Mutating a nanobody against a DUF2283 domain protein

The starting design is a 124-residue nanobody (VHH) modelled against a DUF2283 domain-containing protein from a Chloroflexota bacterium.

Target: MMVRYDREADAAYVYVSGPIPDGGVAYTEDVSVRGYYERGIDYDAEDRILGYEFLNVSRGVDLSDLPHRDELATLFAERGIRVLGGVEGA

Starting design: QVQLVESGGGLVQAGDSLRLACAASGITSSIGLMGWFRQAPGKEREYIARISVTFGSTYYADSVKGRYTISRDNAKNTAYLQMNSLKPEDTANYYCAAFDKSNYNPGSDGYDYWGQGTQVTVSS

Modelled complex:
């Protein structure tokens, strides 16, 4: 699992299983929380998850209900990306 | 491959408005972000704005907030930069750039493709 994080664009893209071929994203599911924590899931034509898109990353990232939640949380902690809800009660 | 072509530049007077366009062609289905940069003579390239293809969500540099608006026509694969209340210090070459989800080779600021630029000159 690998992330491209552009601080100027305030955006991150996570590759779940490696490179995505040209035209390999068949559709995107908008899984934004409250229209504020913008996030999406990219799928191939076989409904396999290819990647995750996160915008406005400086607001903190909501990982709730995502299929790869624990892996994403670990990756974002290593990159210094703040994850919401993942630090409650710590 | 993606090609980006900017248009709409020109000579205008201070206080005028101008609308730039960036048309994307080629294999565009994996473009996730489109952004605008500018470079004035003798200065480093400056990040201005970006728009998400998926969400339409925008982000602006402080230098242009309130005066510039980025938008996108998804059917035409075209991003626009509306520039209002133009000042002589806005004079620059304006460049469009795109982030390609299928290309894990980040360019200089995280964008994979760049246009040739369009000149905007604002006279006092």
């Amino acid at each position: 699992m690998m992330v491209r994080y552009d601080r100027e664009a305030d955006a991150a893209y996570v590759y779940v299983s490696g490179p995505i071929p040209d035209g390999g994203v068949a559709y995107t599911e908008d899984v934004s929380v409250r229209g504020y924590y913008e996030r999406g899931i990219d799928y191939d034509a076989e409904d396999r998850i290819l990647g995750y898109e996160f915008l406005n990353v400086s607001r903190g990232v909501d990982l709730s209900d995502l299929p790869h939640r624990d892996e994403l949380a670990t990756l974002f902690a290593e990159r210094g990306i703040r994850v919401l809800g993942g630090v409650e009660g710590a | 491959q993606v090609q980006l072509v900017e248009s709409g530049g020109g000579l205008v007077q201070a206080g005028d408005s101008l609308r730039l366009a960036c048309a994307a062609s080629g294999i565009t289905s994996s473009i996730g972000l489109m952004g605008w940069f500018r470079q004035a003579p003798g200065k480093e390239r400056e990040y201005i704005a970006r728009i998400s293809v998926t969400f339409g969500s925008t982000y602006y540099a402080d230098s242009v907030k309130g005066r510039y608006t980025i938008s996108r026509d998804n059917a035409k694969n075209t991003a626009y930069l509306q520039m209002n209340s133009l000042k002589p210090e806005d004079t620059a070459n304006y460049y469009c750039a795109a982030f390609d989800k299928s290309n894990y080779n980040p360019g200089s600021d995280g964008y994979d493709y760049w246009g040739q630029g369009t000149q905007v000159t604002v006279s006092s």

Residues are numbered sequentially along each chain, not by an antibody scheme. All the effects described here come from evaluating the interface in predicted structures, so neither structures nor outcomes are measured.

The binder sits against a largely acidic surface of strands and loops. Its CDR3 makes backbone hydrogen bonds to target Arg4 and Tyr15, with Lys101 forming salt bridges to target Asp42 and Glu53, and Asp112 to target Arg4. In CDR2, Phe55 lies among target Asp30, Glu38, Arg39, Glu53 and Leu55, while Arg50 and Tyr59 join framework Tyr47 at the target's Glu8–Asp10 loop. Ile27 of CDR1 rests against target Asp22. Each trial is built on and compared with the reference, the best design so far.

Trial 1 checks S30N with Y111F in silico, and the pair looks like a wash. In CDR1, Ser30 only grazes target Pro21 and Gly23, whereas the longer Asn30 hydrogen-bonds to the Pro21 backbone. Binder Ser29 also gains a bond to the backbone of target Gly23. In CDR3, Phe111 settles against target Ala9, which Tyr111 hardly reaches. Bonds at an exposed edge may do little more than replace bonds to water. The starting design remains the reference.

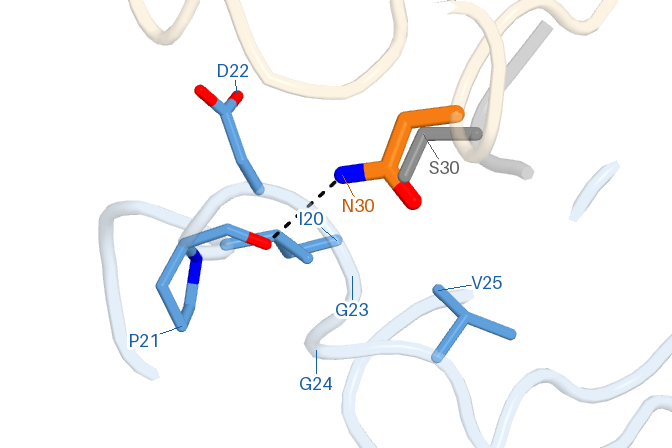
S30N beside target Pro21, Asp22 and Gly23, with the old side chain in gray, the new one in orange and target residues in blue. Only one of the repeated predictions is pictured each time, with dashes for its possible hydrogen bonds; only those that persist from model to model count as bonds in the text.

Following G32K and S52I in trial 2, the complex is predicted to be far less stable. Gly32 in CDR1 and Ser52 in CDR2 make only glancing contact with the target. Lys32 now forms a salt bridge with target Glu53, and Ile52 leans on target Leu55. Both look sensible, but binder Thr54 loses its hydrogen bond to Glu53, Phe55 leaves Leu55, and Arg50 loses its bond to target Asn56. The larger side chains may be displacing established partners, a cost that new contacts elsewhere do not repay. Neither is kept.

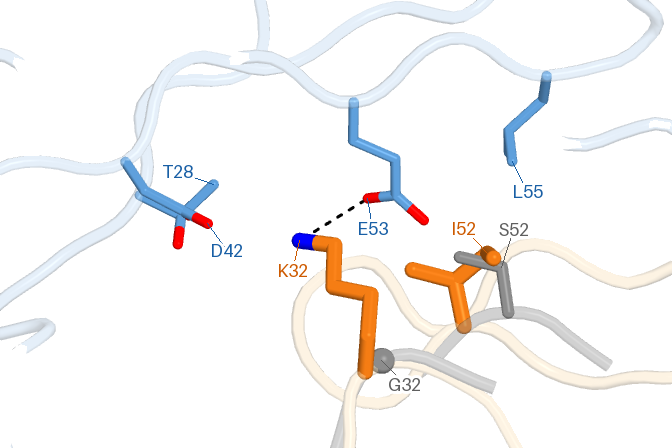
G32K and S52I with target Thr28, Asp42, Glu53 and Leu55.

The trial 3 binder carries S57K and F99E, and it underperforms the reference in predicted binding. Ser57 in CDR2 hydrogen-bonds to target Glu38; Lys57 lies against that residue with neither the bond nor a salt bridge. In CDR3, Phe99 covers target Arg4 and Tyr13, while Glu99 gives up both and brings its negative charge close to target Asp6. Repulsion and the lost bond are both plausible causes, and the pair is dropped.

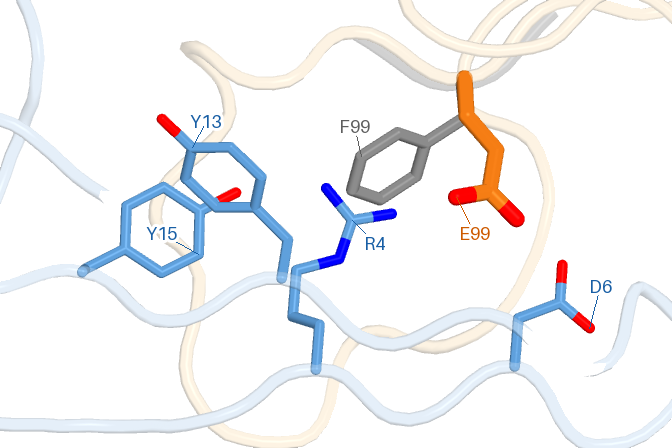
F99E with target Arg4, Asp6, Tyr13 and Tyr15.

In trial 4, G32M with F99L is predicted to enhance affinity. Met32 reaches target Tyr13 and Glu53 from a position where glycine offers almost nothing. Leu99 trades the phenylalanine's contacts with target Arg4 and Tyr13 for one with Asp6, and binder Arg50 lets go of target Ala9. Methionine seems to take over at Tyr13, and both new residues meet acidic side chains without bringing a charge, unlike the earlier Lys32 and Glu99. Their separate shares are unknown. This design becomes the reference.

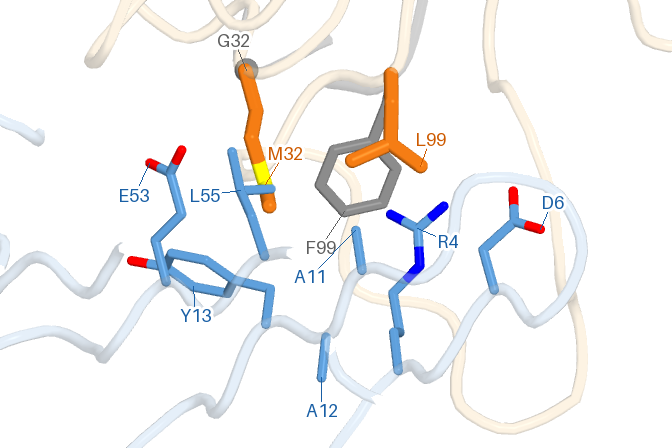
G32M and F99L among target Arg4, Asp6, Tyr13, Glu53 and Leu55.

Trial 5 tests two CDR3 mutations, P106I and G110R, and the computed result is about even. Pro106 touches target Met2, and Ile106 extends that contact to Val3, Arg4 and Tyr15. Arg110 keeps the glycine's backbone hydrogen bond to target Arg4, but its side chain finds no partner. The contacts do not explain why the broader coverage brings no gain. The reference stands.

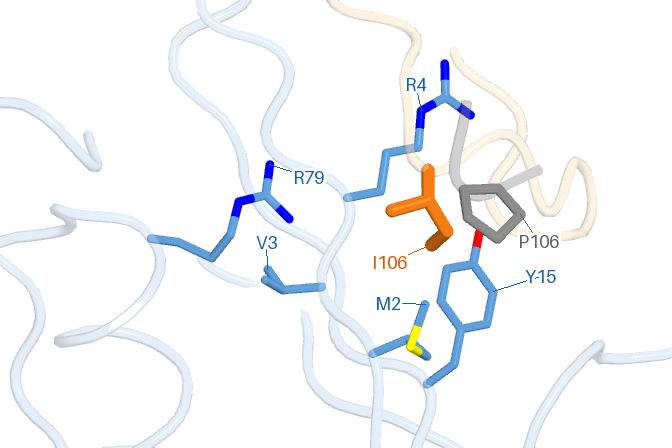
P106I next to target Met2, Val3, Arg4 and Tyr15.

With S57H and G110H in trial 6, the modelled complex is less stable. His57 preserves the serine's hydrogen bond to target Glu38 and presses against that residue, while His110 retains just the backbone bond to target Arg4. Nearby in CDR2, Thr54 and Phe55 shift toward target Thr28, with Thr54 losing its bond to target Glu53 and Phe55 losing touch with Glu38 and Glu53. A bulky residue at 57 may crowd its own loop. Both histidines are discarded.

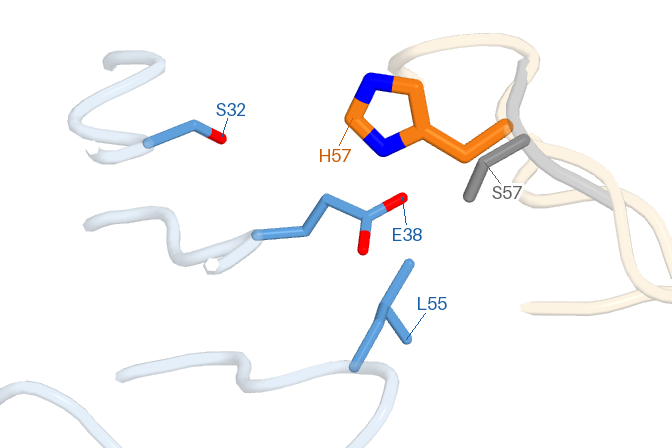
S57H with target Ser32, Glu38 and Leu55.

Carrying S102N and N103F in CDR3, the trial 7 binder roughly matches the reference in predicted binding. Asn102 hydrogen-bonds to target Asp22 just as serine does. Phe103 keeps the backbone bond to target Arg4 but lacks the one Asn103 makes to target Tyr15 in the reference, and binder Leu33 picks up target Leu55. The swaps are probably tolerated because one preserves a hydrogen-bond donor and the other falls where the main chain does the work. Neither is carried forward.

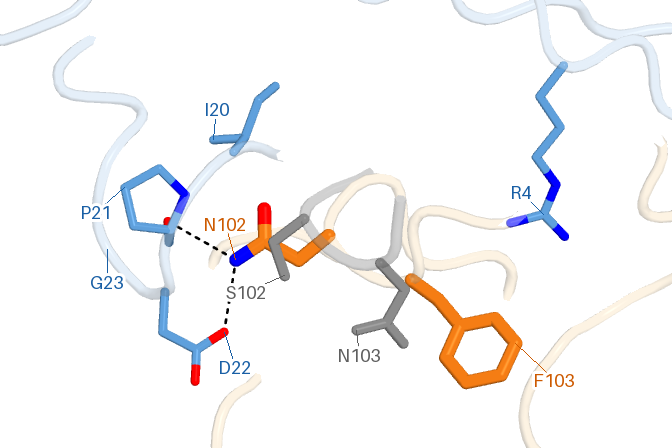
S102N and N103F near target Arg4, Ile20, Pro21 and Asp22.

T54N with Y104L, in trial 8, is expected to leave affinity about where it is. In CDR2, Asn54 maintains the threonine's hydrogen bond to target Glu53 and also touches Thr28. In CDR3, Leu104 covers the same target residues as tyrosine, namely Met2, Tyr15, Gly18 and Pro19, suggesting that this patch needs a hydrophobic group but not necessarily a ring. Elsewhere, gains and losses are mixed, with binder Arg50 trading target Asn56 for Ala9. The reference is unchanged.

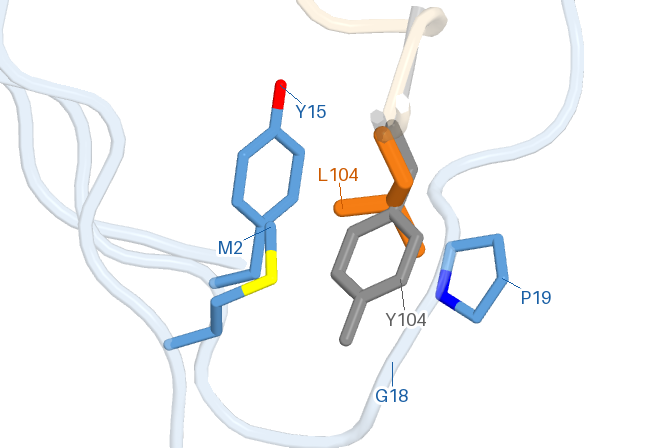
Y104L against target Met2, Tyr15, Gly18 and Pro19.

Trial 9 puts P106S and D109S into CDR3, and in silico this looks like an upgrade. Ser106 gives up the proline's contact with target Met2 and has no lasting partner. Asp109 only brushes target Tyr5, and Ser109 only brushes target Asp6. These contacts do not account for the gain. Removing a negative charge near an acidic stretch could help, as could freeing the loop from proline, but both ideas are conjecture. The two serines enter the reference.

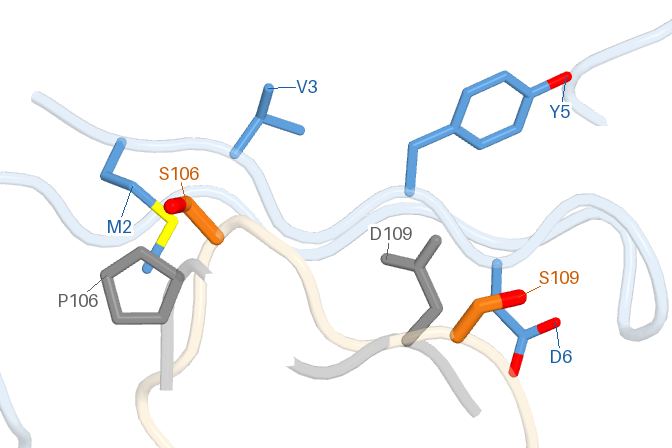
D109S and P106S with target Met2, Val3, Tyr5 and Asp6.

After M32T and Y111R in trial 10, the predicted complex is less stable. The shorter Thr32 still meets target Glu53 but no longer reaches Tyr13. Tyr111, which by now rests on target Ala9, gives way to an arginine that merely skims target Asp6. Binder Leu99, which touches target Arg4 in this reference, loses that contact, and Gly110 loses its backbone bond to Arg4. Binder Asp100 also approaches the like-charged target Asp22. Lost nonpolar contact and a loosened CDR3 probably both matter, and the reference is retained.

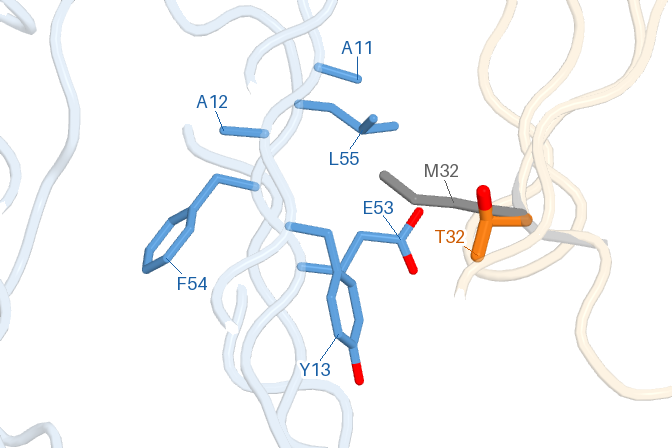
M32T with target Ala11, Ala12, Tyr13, Glu53 and Leu55.

The trial 11 binder, with N103R and Y111L, falls short of the reference in predicted binding. Arg103 keeps the backbone bond to target Arg4 and loses the one to Tyr15, as Phe103 did without evident cost, though it also puts a positive charge near Arg4. Leu111 leaves target Ala9 to lie against Asp6 and bond to it through the backbone. Once again binder Gly110 loses its bond to target Arg4. Since that bond survived Y111F, a ring at 111 may help hold the loop in place. Neither mutation is adopted.

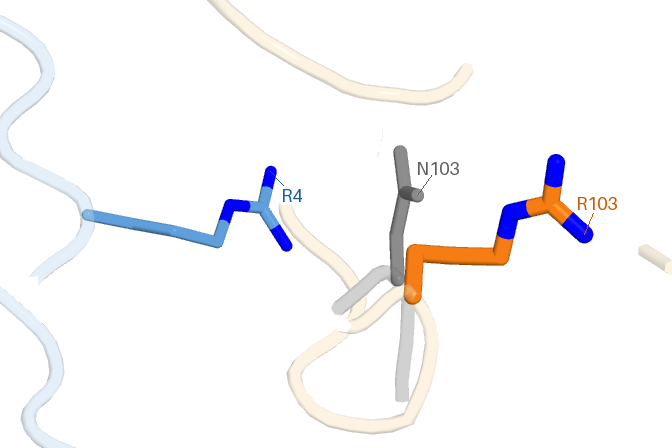
N103R beside target Arg4.

In trial 12, D100N with G110F is predicted to raise affinity. Asn100 keeps the aspartate's backbone bond to target Arg4 while removing a charge that sat near target Asp22 in some earlier models. Phe110 loses the glycine's bond to target Asp6 but holds the one to Arg4, and its ring spreads over target Arg4, Tyr5, Asp6 and Ala9, coverage that neither arginine nor histidine supplied. Binder Arg50 now bonds to the backbone of target Ala9 and Asp10, although Tyr47 slips off Ala9 and Phe55 off target Glu53. Better surface fit and less repulsion may both contribute. This is the new reference.

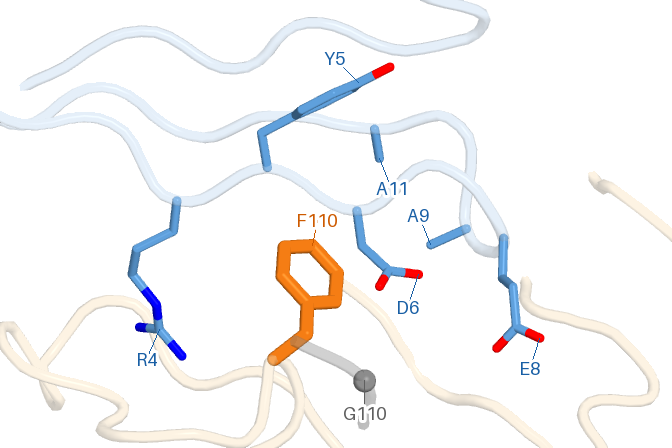
G110F with target Arg4, Tyr5, Asp6, Glu8 and Ala9.

Trial 13 checks M32G and F110G, both returns to the starting residue, and the computed outcome is a large downgrade. Gly32 loses target Tyr13 and scarcely reaches Glu53. Gly110 bonds to target Arg4 and Asp6 through its backbone but replaces none of the ring's coverage. Binder Arg50 and Tyr59 also let go of target Asp10, and Ser52 of target Leu55. The two side chains evidently matter as a pair, though their individual worth is unresolved, and both stay in the reference.

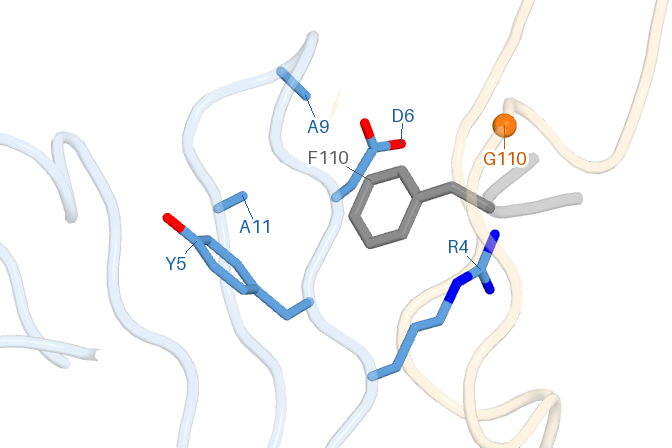
F110G with target Arg4, Tyr5, Asp6, Ala9 and Ala11.

Following Y104Q and F110W in trial 14, the complex is predicted to lose stability. Gln104 touches the same target residues as tyrosine, while Trp110 keeps the phenylalanine's contacts and adds target Ala11 and Ala12. The contacts alone give no reason for a decline. A polar amide may suit the patch around target Met2 and Pro19 less well than tyrosine or leucine, or tryptophan may be too large. The pair is set aside.

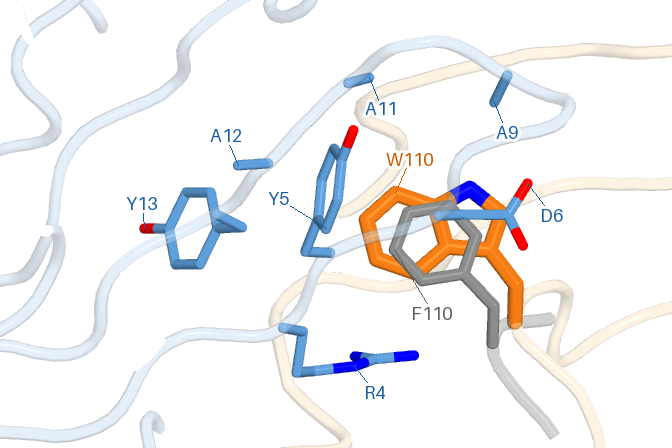
F110W with target Arg4, Tyr5, Asp6, Ala9, Ala11 and Ala12.

With I27M and D112N, the trial 15 binder is about level with the reference in predicted binding. Met27 in CDR1 lies against target Asp22, as isoleucine does. Asn112 in CDR3 forfeits the salt bridge to target Arg4, and binder Leu99, Asn100 and Asn103 also lose their contacts with it, while Ser109 gains a backbone bond there. It is unclear why these losses cost so little, but the salt bridge appears dispensable. The reference holds.

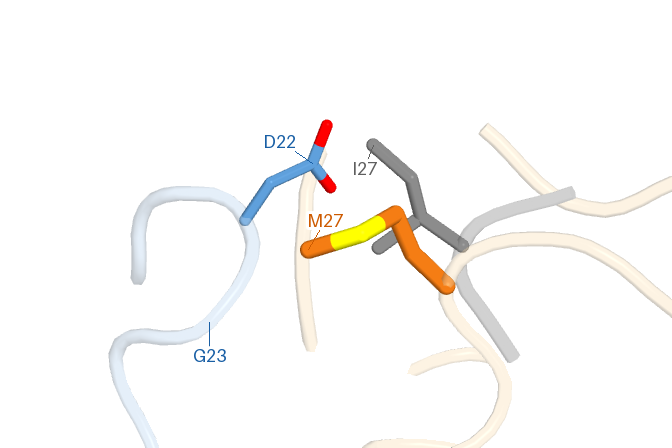
I27M beside target Asp22 and Gly23.

L33R with Y59T, in trial 16, is predicted to reduce affinity sharply. Leu33 in CDR1 lies just at the fringe of target Ala9, Ala11 and Leu55; Arg33 contacts Ala9 and forms a salt bridge with target Asp6. In CDR2, Thr59 loses the tyrosine's hold on target Glu8 and Asp10. Binder Lys101 also loses its salt bridge to target Glu53, Arg50 its bond to target Asp10, and Ser52 its contact with target Leu55. As in trial 2, the new ion pair seems not to make up for the broken contacts. Neither mutation is kept.

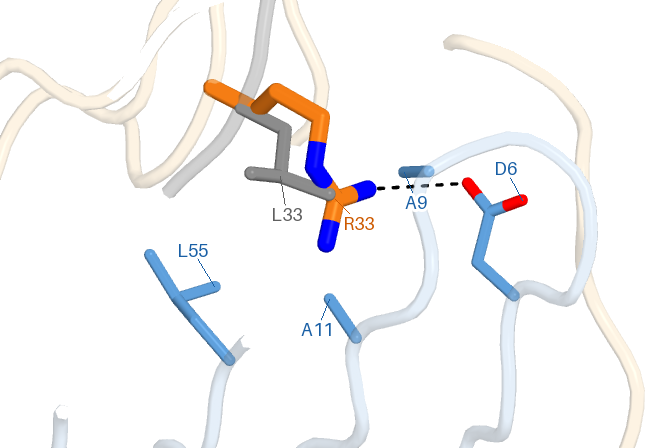
L33R with target Asp6, Ala9, Ala11 and Leu55.

The best design overall is the one from trial 12, carrying G32M, F99L, D100N, P106S, D109S and G110F. It is predicted to bind far better than the start, and its interface is modelled with confidence.

Final design: QVQLVESGGGLVQAGDSLRLACAASGITSSIMLMGWFRQAPGKEREYIARISVTFGSTYYADSVKGRYTISRDNAKNTAYLQMNSLKPEDTANYYCAALNKSNYNSGSSFYDYWGQGTQVTVSS

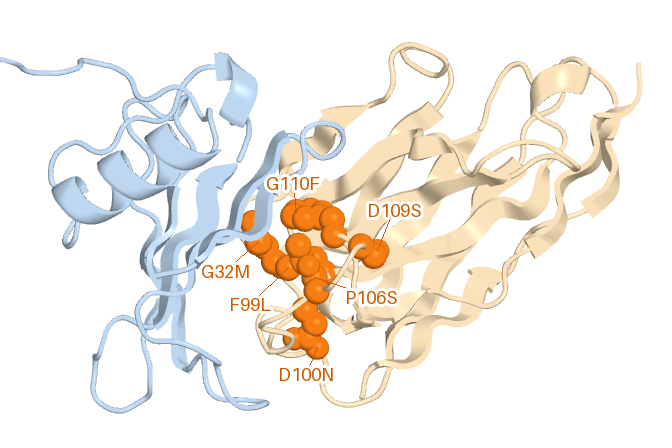
The final complex, with the target in pale blue, the binder in pale orange and the side chains that differ from the start as orange spheres.

The predictions favor a binder that lays its CDR3 backbone along target Arg4 and covers the neighboring surface with uncharged side chains. Met32 against target Tyr13 and Glu53 and Phe110 across target Arg4, Tyr5, Asp6 and Ala9 have the strongest support, although mutations were always tested in pairs. The favored CDR3 also has leucine at 99, neutral polar residues at 100, 106 and 109, a hydrophobic residue at 104 and a ring at 111. Around these, the models favor keeping Lys101 paired with target Asp42 and Glu53, Phe55 against target Leu55, hydrogen-bond donors at 54 and 102, a small one at 57, and Arg50 and Tyr59 on the target's Glu8–Asp10 loop.

The predictions disfavor designs with an acid at 99, bulk at 57, or glycine restored at both 32 and 110. They also give no support to adding positive charge simply because the target is acidic: the designs with new salt bridges from 32 or 33 lose established contacts and fare far worse.